Designing a minibinder against a universal stress protein

The starting design is a helical minibinder of 92 residues that rests its first two helices against a universal stress protein from Thermodesulfobacteriota.

Target sequence: MIEIKIIAIPVDFSEVSSIIVEWGKALAKKLGAQIILINVIEEISTFEGMSIDAKTLQELEKTIFEGTKEYMQSLLNKHFSDFPNVKPIIVKGRIVEKIIEVAKENGADLIVMGTHGKKGLDKIIFGSVAEGIVKYSPIPVLTINPYRIKEK

Starting binder: EKRDDERSERLIRFARLIERLLAFLRARAERGGESRERIEREARLIERLFEKIFFKFENSKHSRRERRKLLKLLKRLRRDLREFYRIIRRFR

Modelled complex:
């Protein structure tokens, strides 16, 4: 029997993150599953053609990490006050690789994520992150198009 | 083609990152308790990242749709940065 005990939810703190985490939470409640919230801090130094001196980069990375912790805490306060079985995880690296790595390392049985699809189109358009996760994840992926979900 | 799309998506992600950093920095400045010098130093770090992202945007190919989205976002960020500098420089 397939059991889903741990659900990984990548978050980017965009305006649609609330929709994605609420769907994941609803599913986790029905299944009695734990949630892992994953944010990946994308490395500035790996961006093609962008050069930043080491001192500036170090200070930027510190500022980025502090700000990311604040946004993660805000998301927890807003959406998870009634759901304590949630673990926030912030890591640095390449987004697709790190989401898969962290999900695997923490024993996630399912990844729930957004597609960032275009509003008003008949076709689902994946962003490069969603495309990469769907293509390479060894863990089943549930995708949500936040622009096509009707409110009840 | 796909490299151009991926580059545009990374630029958008970095631009949104700058947006969040500036919002975070503004909240810290409003809370007080940190030196003006530290707040201004971090604002200059954010501005440096913005300038590099803007330069990359100007020197890269983008689809019409992506270019319009990026330009709108970057113009908003430049305005927000200028307004933030104006606010903190008024206080002594």
């Amino acid at each position: 029997m397939i059991e889903i005990k741990i659900i990984a939810i990548p978050v980017d703190f965009s305006e649609v993150s609330s929709i994605i985490v609420e769907w994941g939470k609803a599913l986790a409640k029905k299944l009695g599953a734990q949630i892992i919230l994953i944010n990946v801090i994308e490395e500035i130094s790996t961006f093609e053609g962008m050069s930043i001196d080491a001192k500036t980069l170090q200070e930027l990375e510190k500022t980025i990490f502090e700000g990311t912790k604040e946004y993660m805490q805000s998301l927890l306060n807003k959406h998870f006050s009634d759901f304590p079985n949630v673990k926030p995880i912030i890591v640095k690296g390449r987004i697709v690789e790190k989401i898969i790595e962290v999900a695997k390392e923490n024993g996630a049985d399912l990844i729930v994520m957004g597609t960032h699809g275009k509003k008003g189109l008949d076709k689902i358009i994946f962003g490069s992150v969603a495309e990469g996760i769907v293509k390479y994840s060894p863990i089943p992926v549930l995708t949500i198009n936040p622009y096509r979900i009707k409110e009840k | 083609e796909k490299r151009d799309d991926e580059r545009s998506e990374r630029l958008i992600r970095f631009a949104r990152l700058i947006e969040r950093l500036l919002a975070f920095l503004r909240a810290r400045a409003e809370r007080g308790g940190e030196s003006r010098e530290r707040i201004e130093r971090e604002a200059r770090l954010i501005e440096r990242l913005f300038e590099k992202i803007f330069f990359k945007f100007e020197n890269s190919k983008h689809s019409r749709r992506e270019r319009r989205k990026l330009l709108k976002l970057l113009k908003r960020l430049r305005r927000d940065l200028r307004e933030f500098y104006r606010i903190i420089r008024r206080f002594r």

On binder helix 1, Arg10 and Arg13 form salt bridges with target Glu42, while Phe14, Leu17 and Leu21 cover a largely hydrophobic surface that includes target Ile44, Phe47 and Ile64. Helix 2 lies along the target's Phe47 to Ser51 loop and the helix that follows it.

All structures and effects described here come from computation, not from experiment. Each mutant is made from, and compared with, the best design so far, called the incumbent. Residues belong to the binder unless marked as the target's.

What does Arg10→Ala/Arg20→Met do to helix 1?

Result: Predicted affinity decreases sharply. Arg10 had bridged to target Glu42, hydrogen-bonded to target Thr46 and leaned on target Phe47, while Arg20 lay against target Tyr71. The mutant cannot be placed reliably. Alanine offers neither charge nor reach, a plausible cause, though either substitution could contribute.

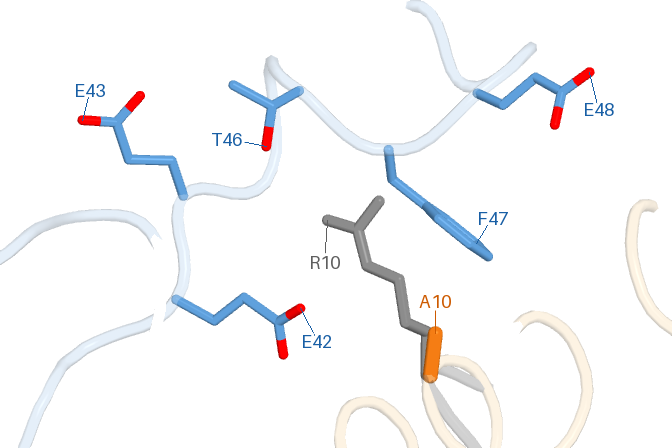
Arg10→Ala near target Glu42, Thr46 and Phe47, with the old side chain gray, the new one orange and target residues blue. The close-ups each come from a single predicted structure, whose polar contacts are dashed; the text goes by what most predictions agree on, which may be fewer bonds.

How does Arg7→Glu/Phe14→Leu/Leu17→Val fare on the same helix?

Result: It is predicted to diminish binding. Position 7 gives up only a marginal contact. In a shifted pose, Leu14 meets target Thr46, Phe47 and Met50 but misses target Ile44, and Val17 leaves target Ile64. The smaller side chains probably fill the original surface less well.

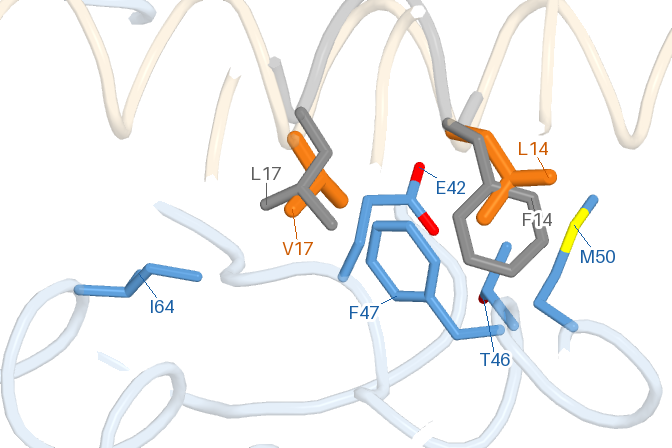
Phe14→Leu/Leu17→Val among target Glu42, Thr46, Phe47, Met50 and Ile64.

What if two charges become branched hydrocarbons, in Arg10→Val/Arg13→Ile?

Result: Predicted affinity decreases greatly. Both new side chains touch target Phe47, but neither can form a salt bridge with target Glu42. The binder shifts and Arg16 pairs with that glutamate instead, apparently an inadequate replacement.

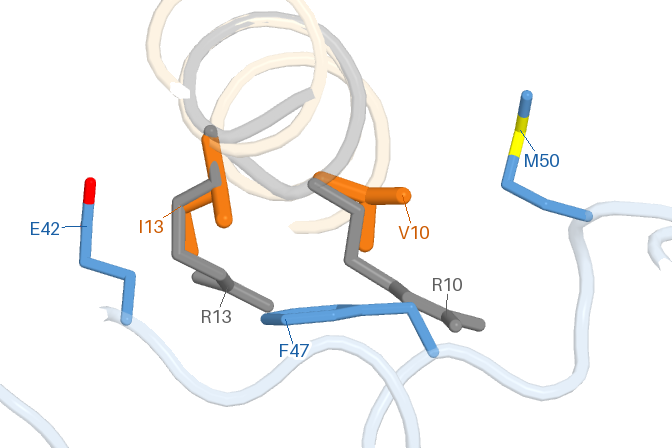
Arg10→Val/Arg13→Ile beside target Glu42, Phe47 and Met50.

What follows from Glu9→Arg/Arg10→Met/Arg38→Tyr?

Result: A large decrease in predicted affinity. Arg9 lacks the glutamate's hydrogen bonds to target Ser128, and Met10 keeps contact with target Phe47 without the salt bridge. Tyr38, on helix 2, only grazes target Thr63. The pose moves, perhaps because two polar anchors vanish together.

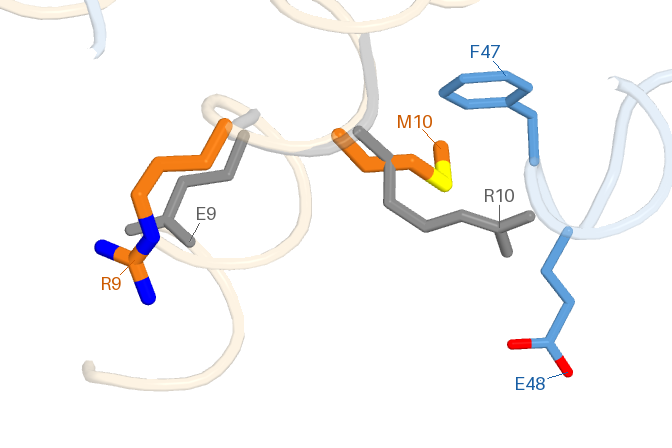
Glu9→Arg/Arg10→Met with target Phe47 and Glu48.

How does the design respond to Lys2→Pro/Arg13→Lys/Arg65→Leu?

Result: These substitutions are predicted to diminish binding severely, and no dependable pose emerges. Proline cannot keep the salt bridge from Lys2 to target Glu131, and Lys13 may engage target Glu42 less well than arginine does. Any benefit of removing the Arg65 charge near target Lys118 appears outweighed.

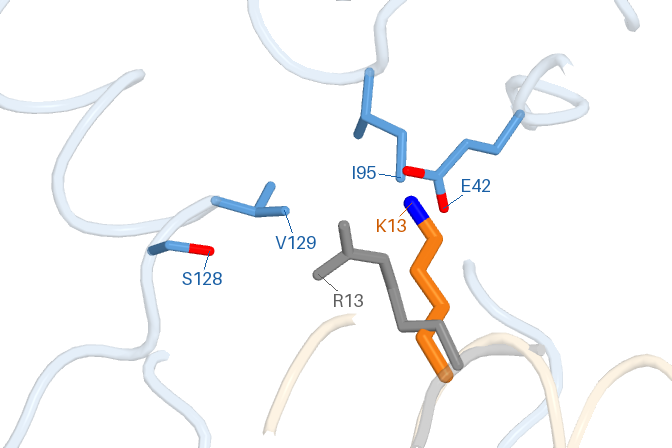
Arg13→Lys near target Glu42, Ile95 and Ser128.

What is the effect of Arg7→Tyr/Glu9→Tyr/Arg41→Lys?

Result: Predicted affinity decreases. Tyr9 rests against target Ile124 and Ser128 but makes none of the glutamate's hydrogen bonds, and the binder shifts. Positions 7 and 41 have little contact before or after, so position 9 is the likeliest cause.

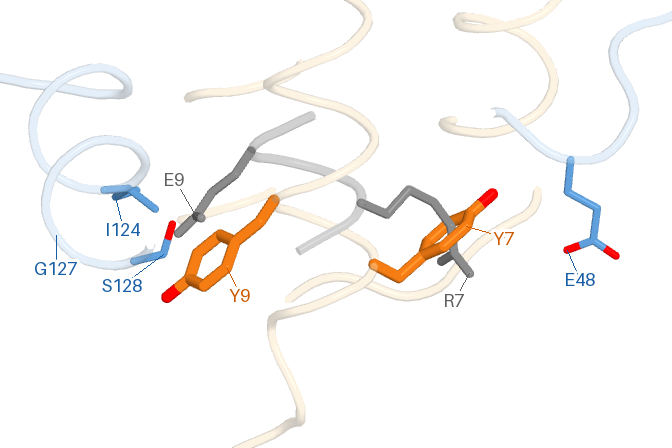
Arg7→Tyr/Glu9→Tyr with target Glu48, Ile124 and Ser128.

What happens with two new leucines, Phe14→Leu/Arg20→Leu?

Result: The pair is predicted to diminish binding greatly. Leu14 again loses target Glu42 and Ile44, and Leu20 leaves target Tyr71, merely brushing target Ile64 and Thr68. Both mutants with Leu14 change pose, suggesting that the phenyl ring helps seat helix 1.

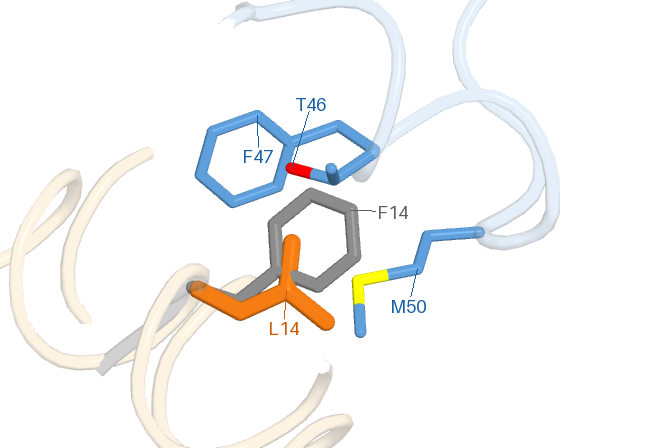
Phe14→Leu beside target Thr46, Phe47 and Met50.

Where does Leu17→Ser/Arg41→Glu/Arg48→His lead?

Result: To a decrease in predicted affinity. Small, polar Ser17 loses target Ile64. On helix 2, Glu41 puts a negative charge near target Glu59, and His48 drops the hydrogen bond to target Thr56. Each could carry part of the cost.

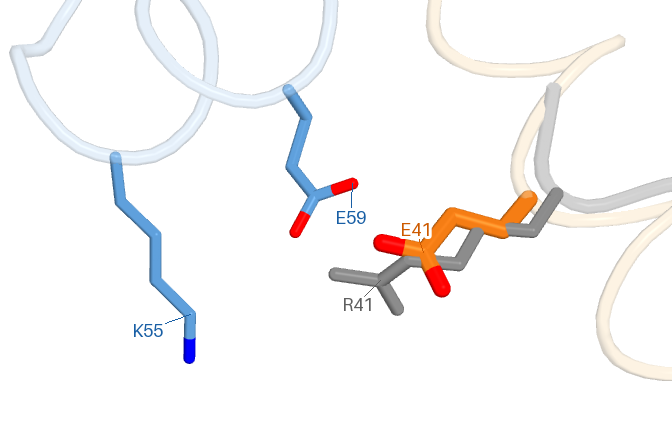
Arg41→Glu near target Lys55 and Glu59.

What about Phe24→Tyr/Leu49→Met, on helices 1 and 2 respectively?

Result: Predicted affinity increases, and this mutant becomes the incumbent. Tyr24 keeps the ring's place against target Glu66, Gly67 and Glu70. Met49 retains target Ile44 and also reaches target Leu60, so its longer, flexible chain may fit this hydrophobic patch better. Arg20 gains contact with target Phe13 as well. The two substitutions are not tested separately.

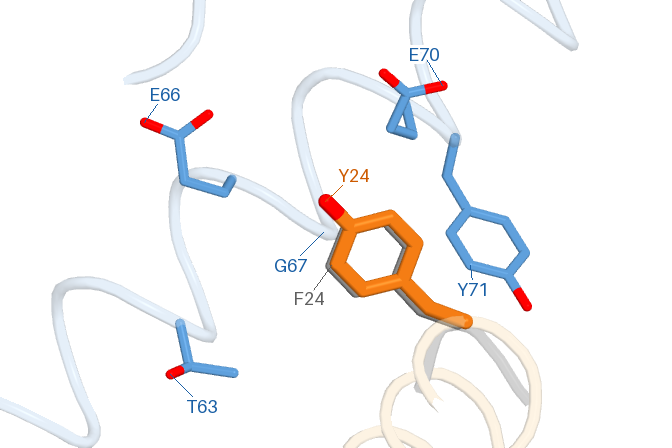
Phe24→Tyr with target Glu66, Gly67, Glu70 and Tyr71.

How does Arg10→Ala/Tyr24→Leu compare with this incumbent?

Result: Predicted affinity decreases steeply, and the binder's position becomes uncertain. Alanine again removes a partner of target Glu42, while leucine replaces a flat ring that probably suits the open surface over target Gly67.

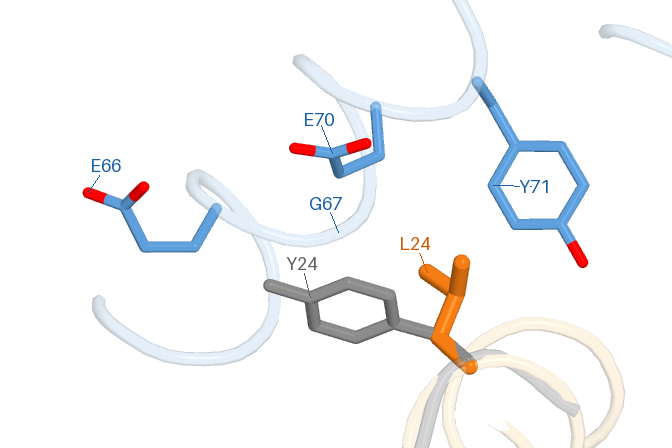
Tyr24→Leu near target Glu66, Gly67, Glu70 and Tyr71.

What does Arg7→Val/Glu9→Asn/Met49→Trp do?

Result: It is predicted to boost binding, and all three substitutions pass into the new incumbent. Val7 gives up contact with target Phe47. Asn9 still hydrogen-bonds to target Ser128 and now touches target Ile125, while Ile12 settles against target Leu121 and Ile125. Trp49 meets target Ile44 and Leu60, as methionine did, with a broader side chain. More buried hydrophobic surface at either site could explain the gain.

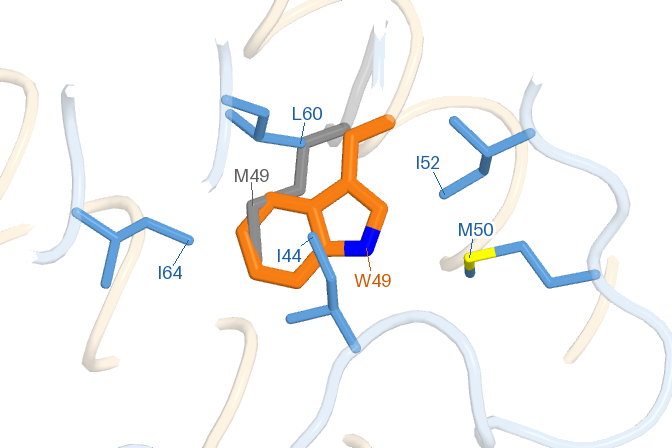
Met49→Trp among target Ile44, Met50, Ile52, Leu60 and Ile64.

What comes of Arg10→Lys/Leu70→Asp?

Result: A sharp decrease in predicted affinity. Although still positive, Lys10 makes no salt bridge with target Glu42 and only skims the nearby loop. On helix 3, Asp70 loses the leucine's hydrophobic contact with target Leu121. The pose shifts, and Ile12 loses target Leu121 and Ile125. Charge alone may not suffice at position 10, but Asp70 could share the blame.

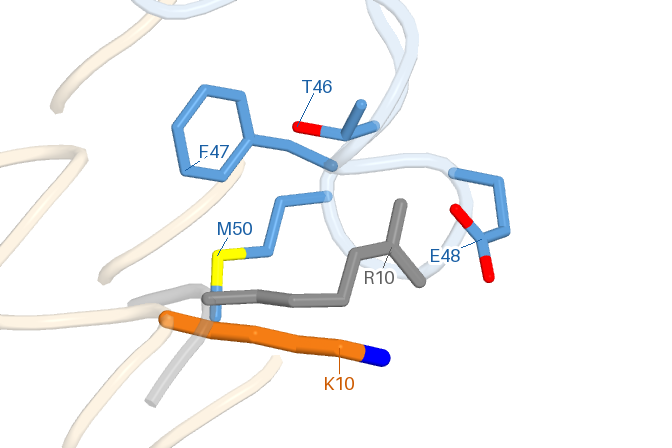
Arg10→Lys beside target Thr46, Phe47, Glu48 and Met50.

How does helix 2 take Arg48→Lys/Lys56→Gln?

Result: This mutant is predicted to diminish binding strongly, and it finds no convincing pose. Arg48 had only a faint contact with target Thr56, whereas Lys56 lay across target Phe47 and hydrogen-bonded to the backbone of target Glu48. That makes Lys56 the more probable loss.

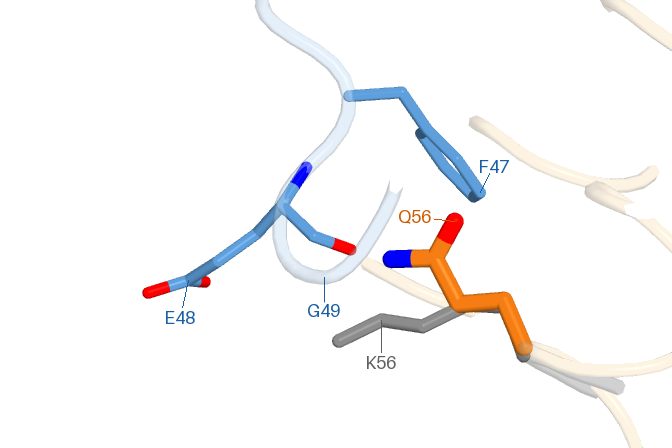
Lys56→Gln near target Phe47, Glu48 and Gly49.

What changes with Arg13→Asn/Lys69→Glu?

Result: Predicted affinity decreases. Asn13 still touches target Ile95 but loses target Ile125, and a hydrogen bond replaces the salt bridge to target Glu42. Glu69 lets go of target Leu121. The surviving hydrogen bond may soften the loss.

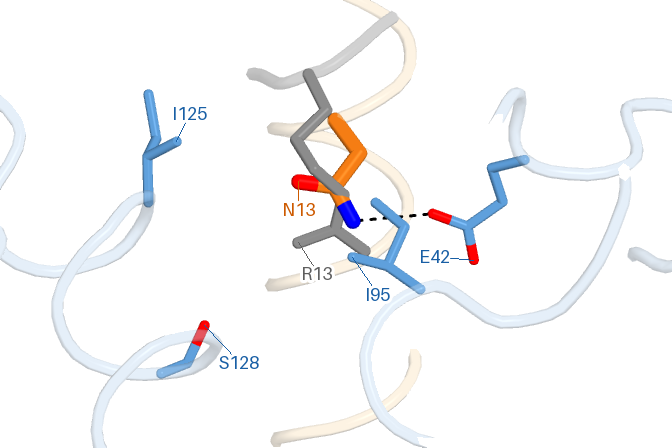
Arg13→Asn with target Glu42, Ile95, Ile125 and Ser128.

How does Ala23→Phe/Lys56→Gln turn out?

Result: Predicted affinity decreases greatly. Phe23 reaches target Phe13 and Tyr71, where alanine had hardly any contact, and Gln56 trades target Phe47 and Glu48 for target Gly49, Met50 and Ser51. These contacts look reasonable and do not explain the drop, but they belong to a different pose.

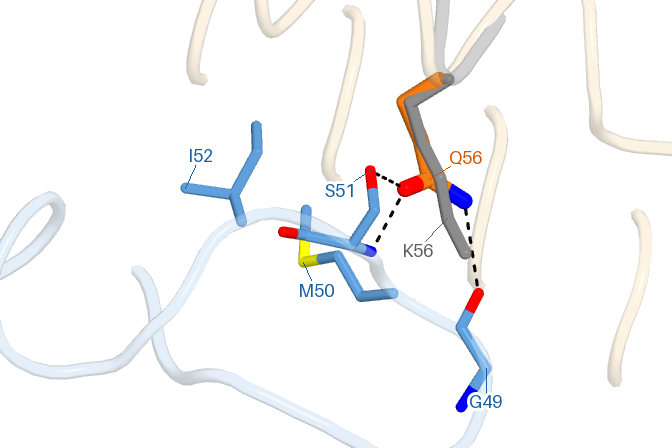
Lys56→Gln beside target Gly49, Met50, Ser51 and Ile52.

What happens with Ile39→Ala/Arg48→Lys/Lys56→Gln?

Result: The trio is predicted to diminish binding severely, with no trustworthy placement. Ile39 had no lasting contact with the target, and trimming it does not rescue the other two substitutions. Every mutant carrying Gln56 fares badly, which points to the lysine's hold on the target loop.

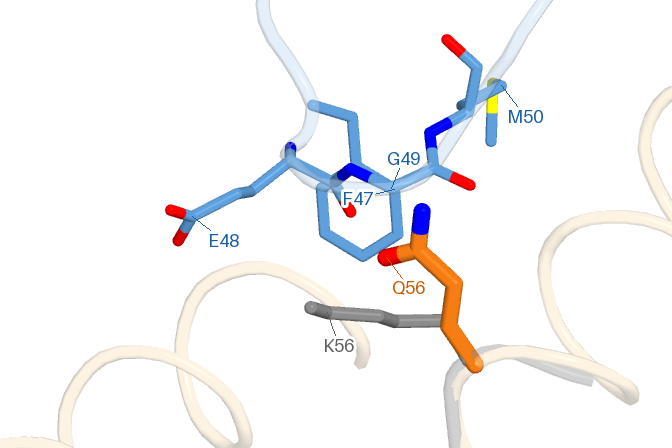
Lys56→Gln with target Phe47, Glu48, Gly49 and Met50.

What do two asparagines, Leu17→Asn/Ser60→Asn, bring?

Result: A large decrease in predicted affinity, and an unresolved pose. Ser60 sits in a loop without a regular target partner, so the likelier problem is a polar amide where Leu17 had covered target Ile64.

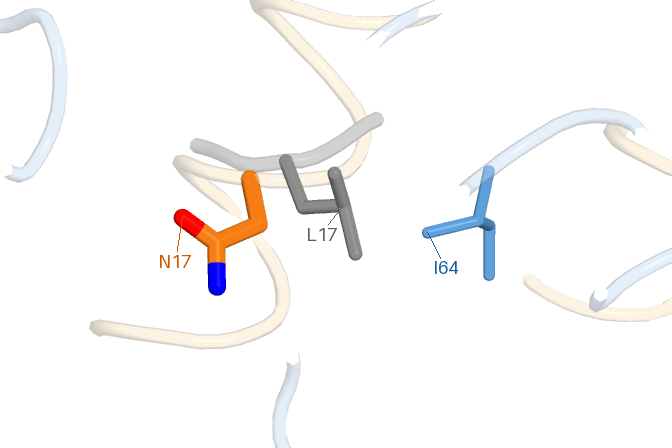
Leu17→Asn next to target Ile64.

The best design overall carries Arg7→Val/Glu9→Asn/Phe24→Tyr/Leu49→Trp. Its predicted affinity is far higher than that of the start, and its interface is modelled with confidence.

Final binder: EKRDDEVSNRLIRFARLIERLLAYLRARAERGGESRERIEREARLIERWFEKIFFKFENSKHSRRERRKLLKLLKRLRRDLREFYRIIRRFR

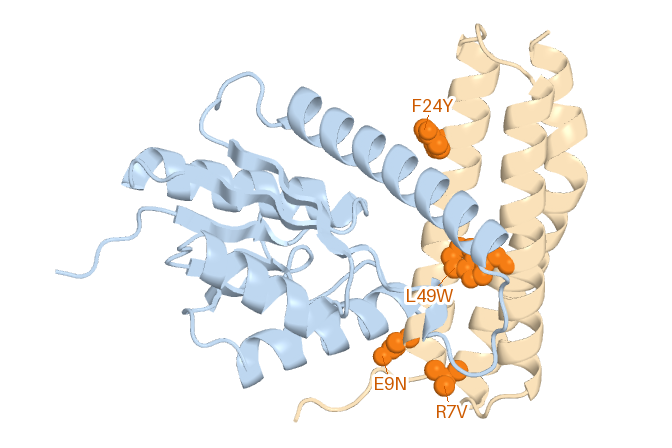
The whole final complex, target pale blue and binder pale orange, with side chains that differ from the start as orange spheres.

What does this target want? Because substitutions always come in groups, the lessons for single positions are inferences. The predictions favor arginines at binder positions 10 and 13, both paired with target Glu42, and a lysine at 56 against target Phe47 and the backbone of target Glu48. They favor a hydrophobic center, with Phe14 over target Ile44 and Phe47, Leu17 on target Ile64, and a large nonpolar side chain such as tryptophan at 49 spanning target Ile44 and Leu60. Toward the edges, they favor an aromatic ring at 24 over target Gly67 and a residue at 9, such as asparagine, that hydrogen-bonds to target Ser128. They disfavor replacing either arginine, even with lysine, shrinking Phe14, making position 17 smaller or polar, and putting glutamine at 56. Acidic side chains facing target Glu59 or Leu121 also appear best avoided.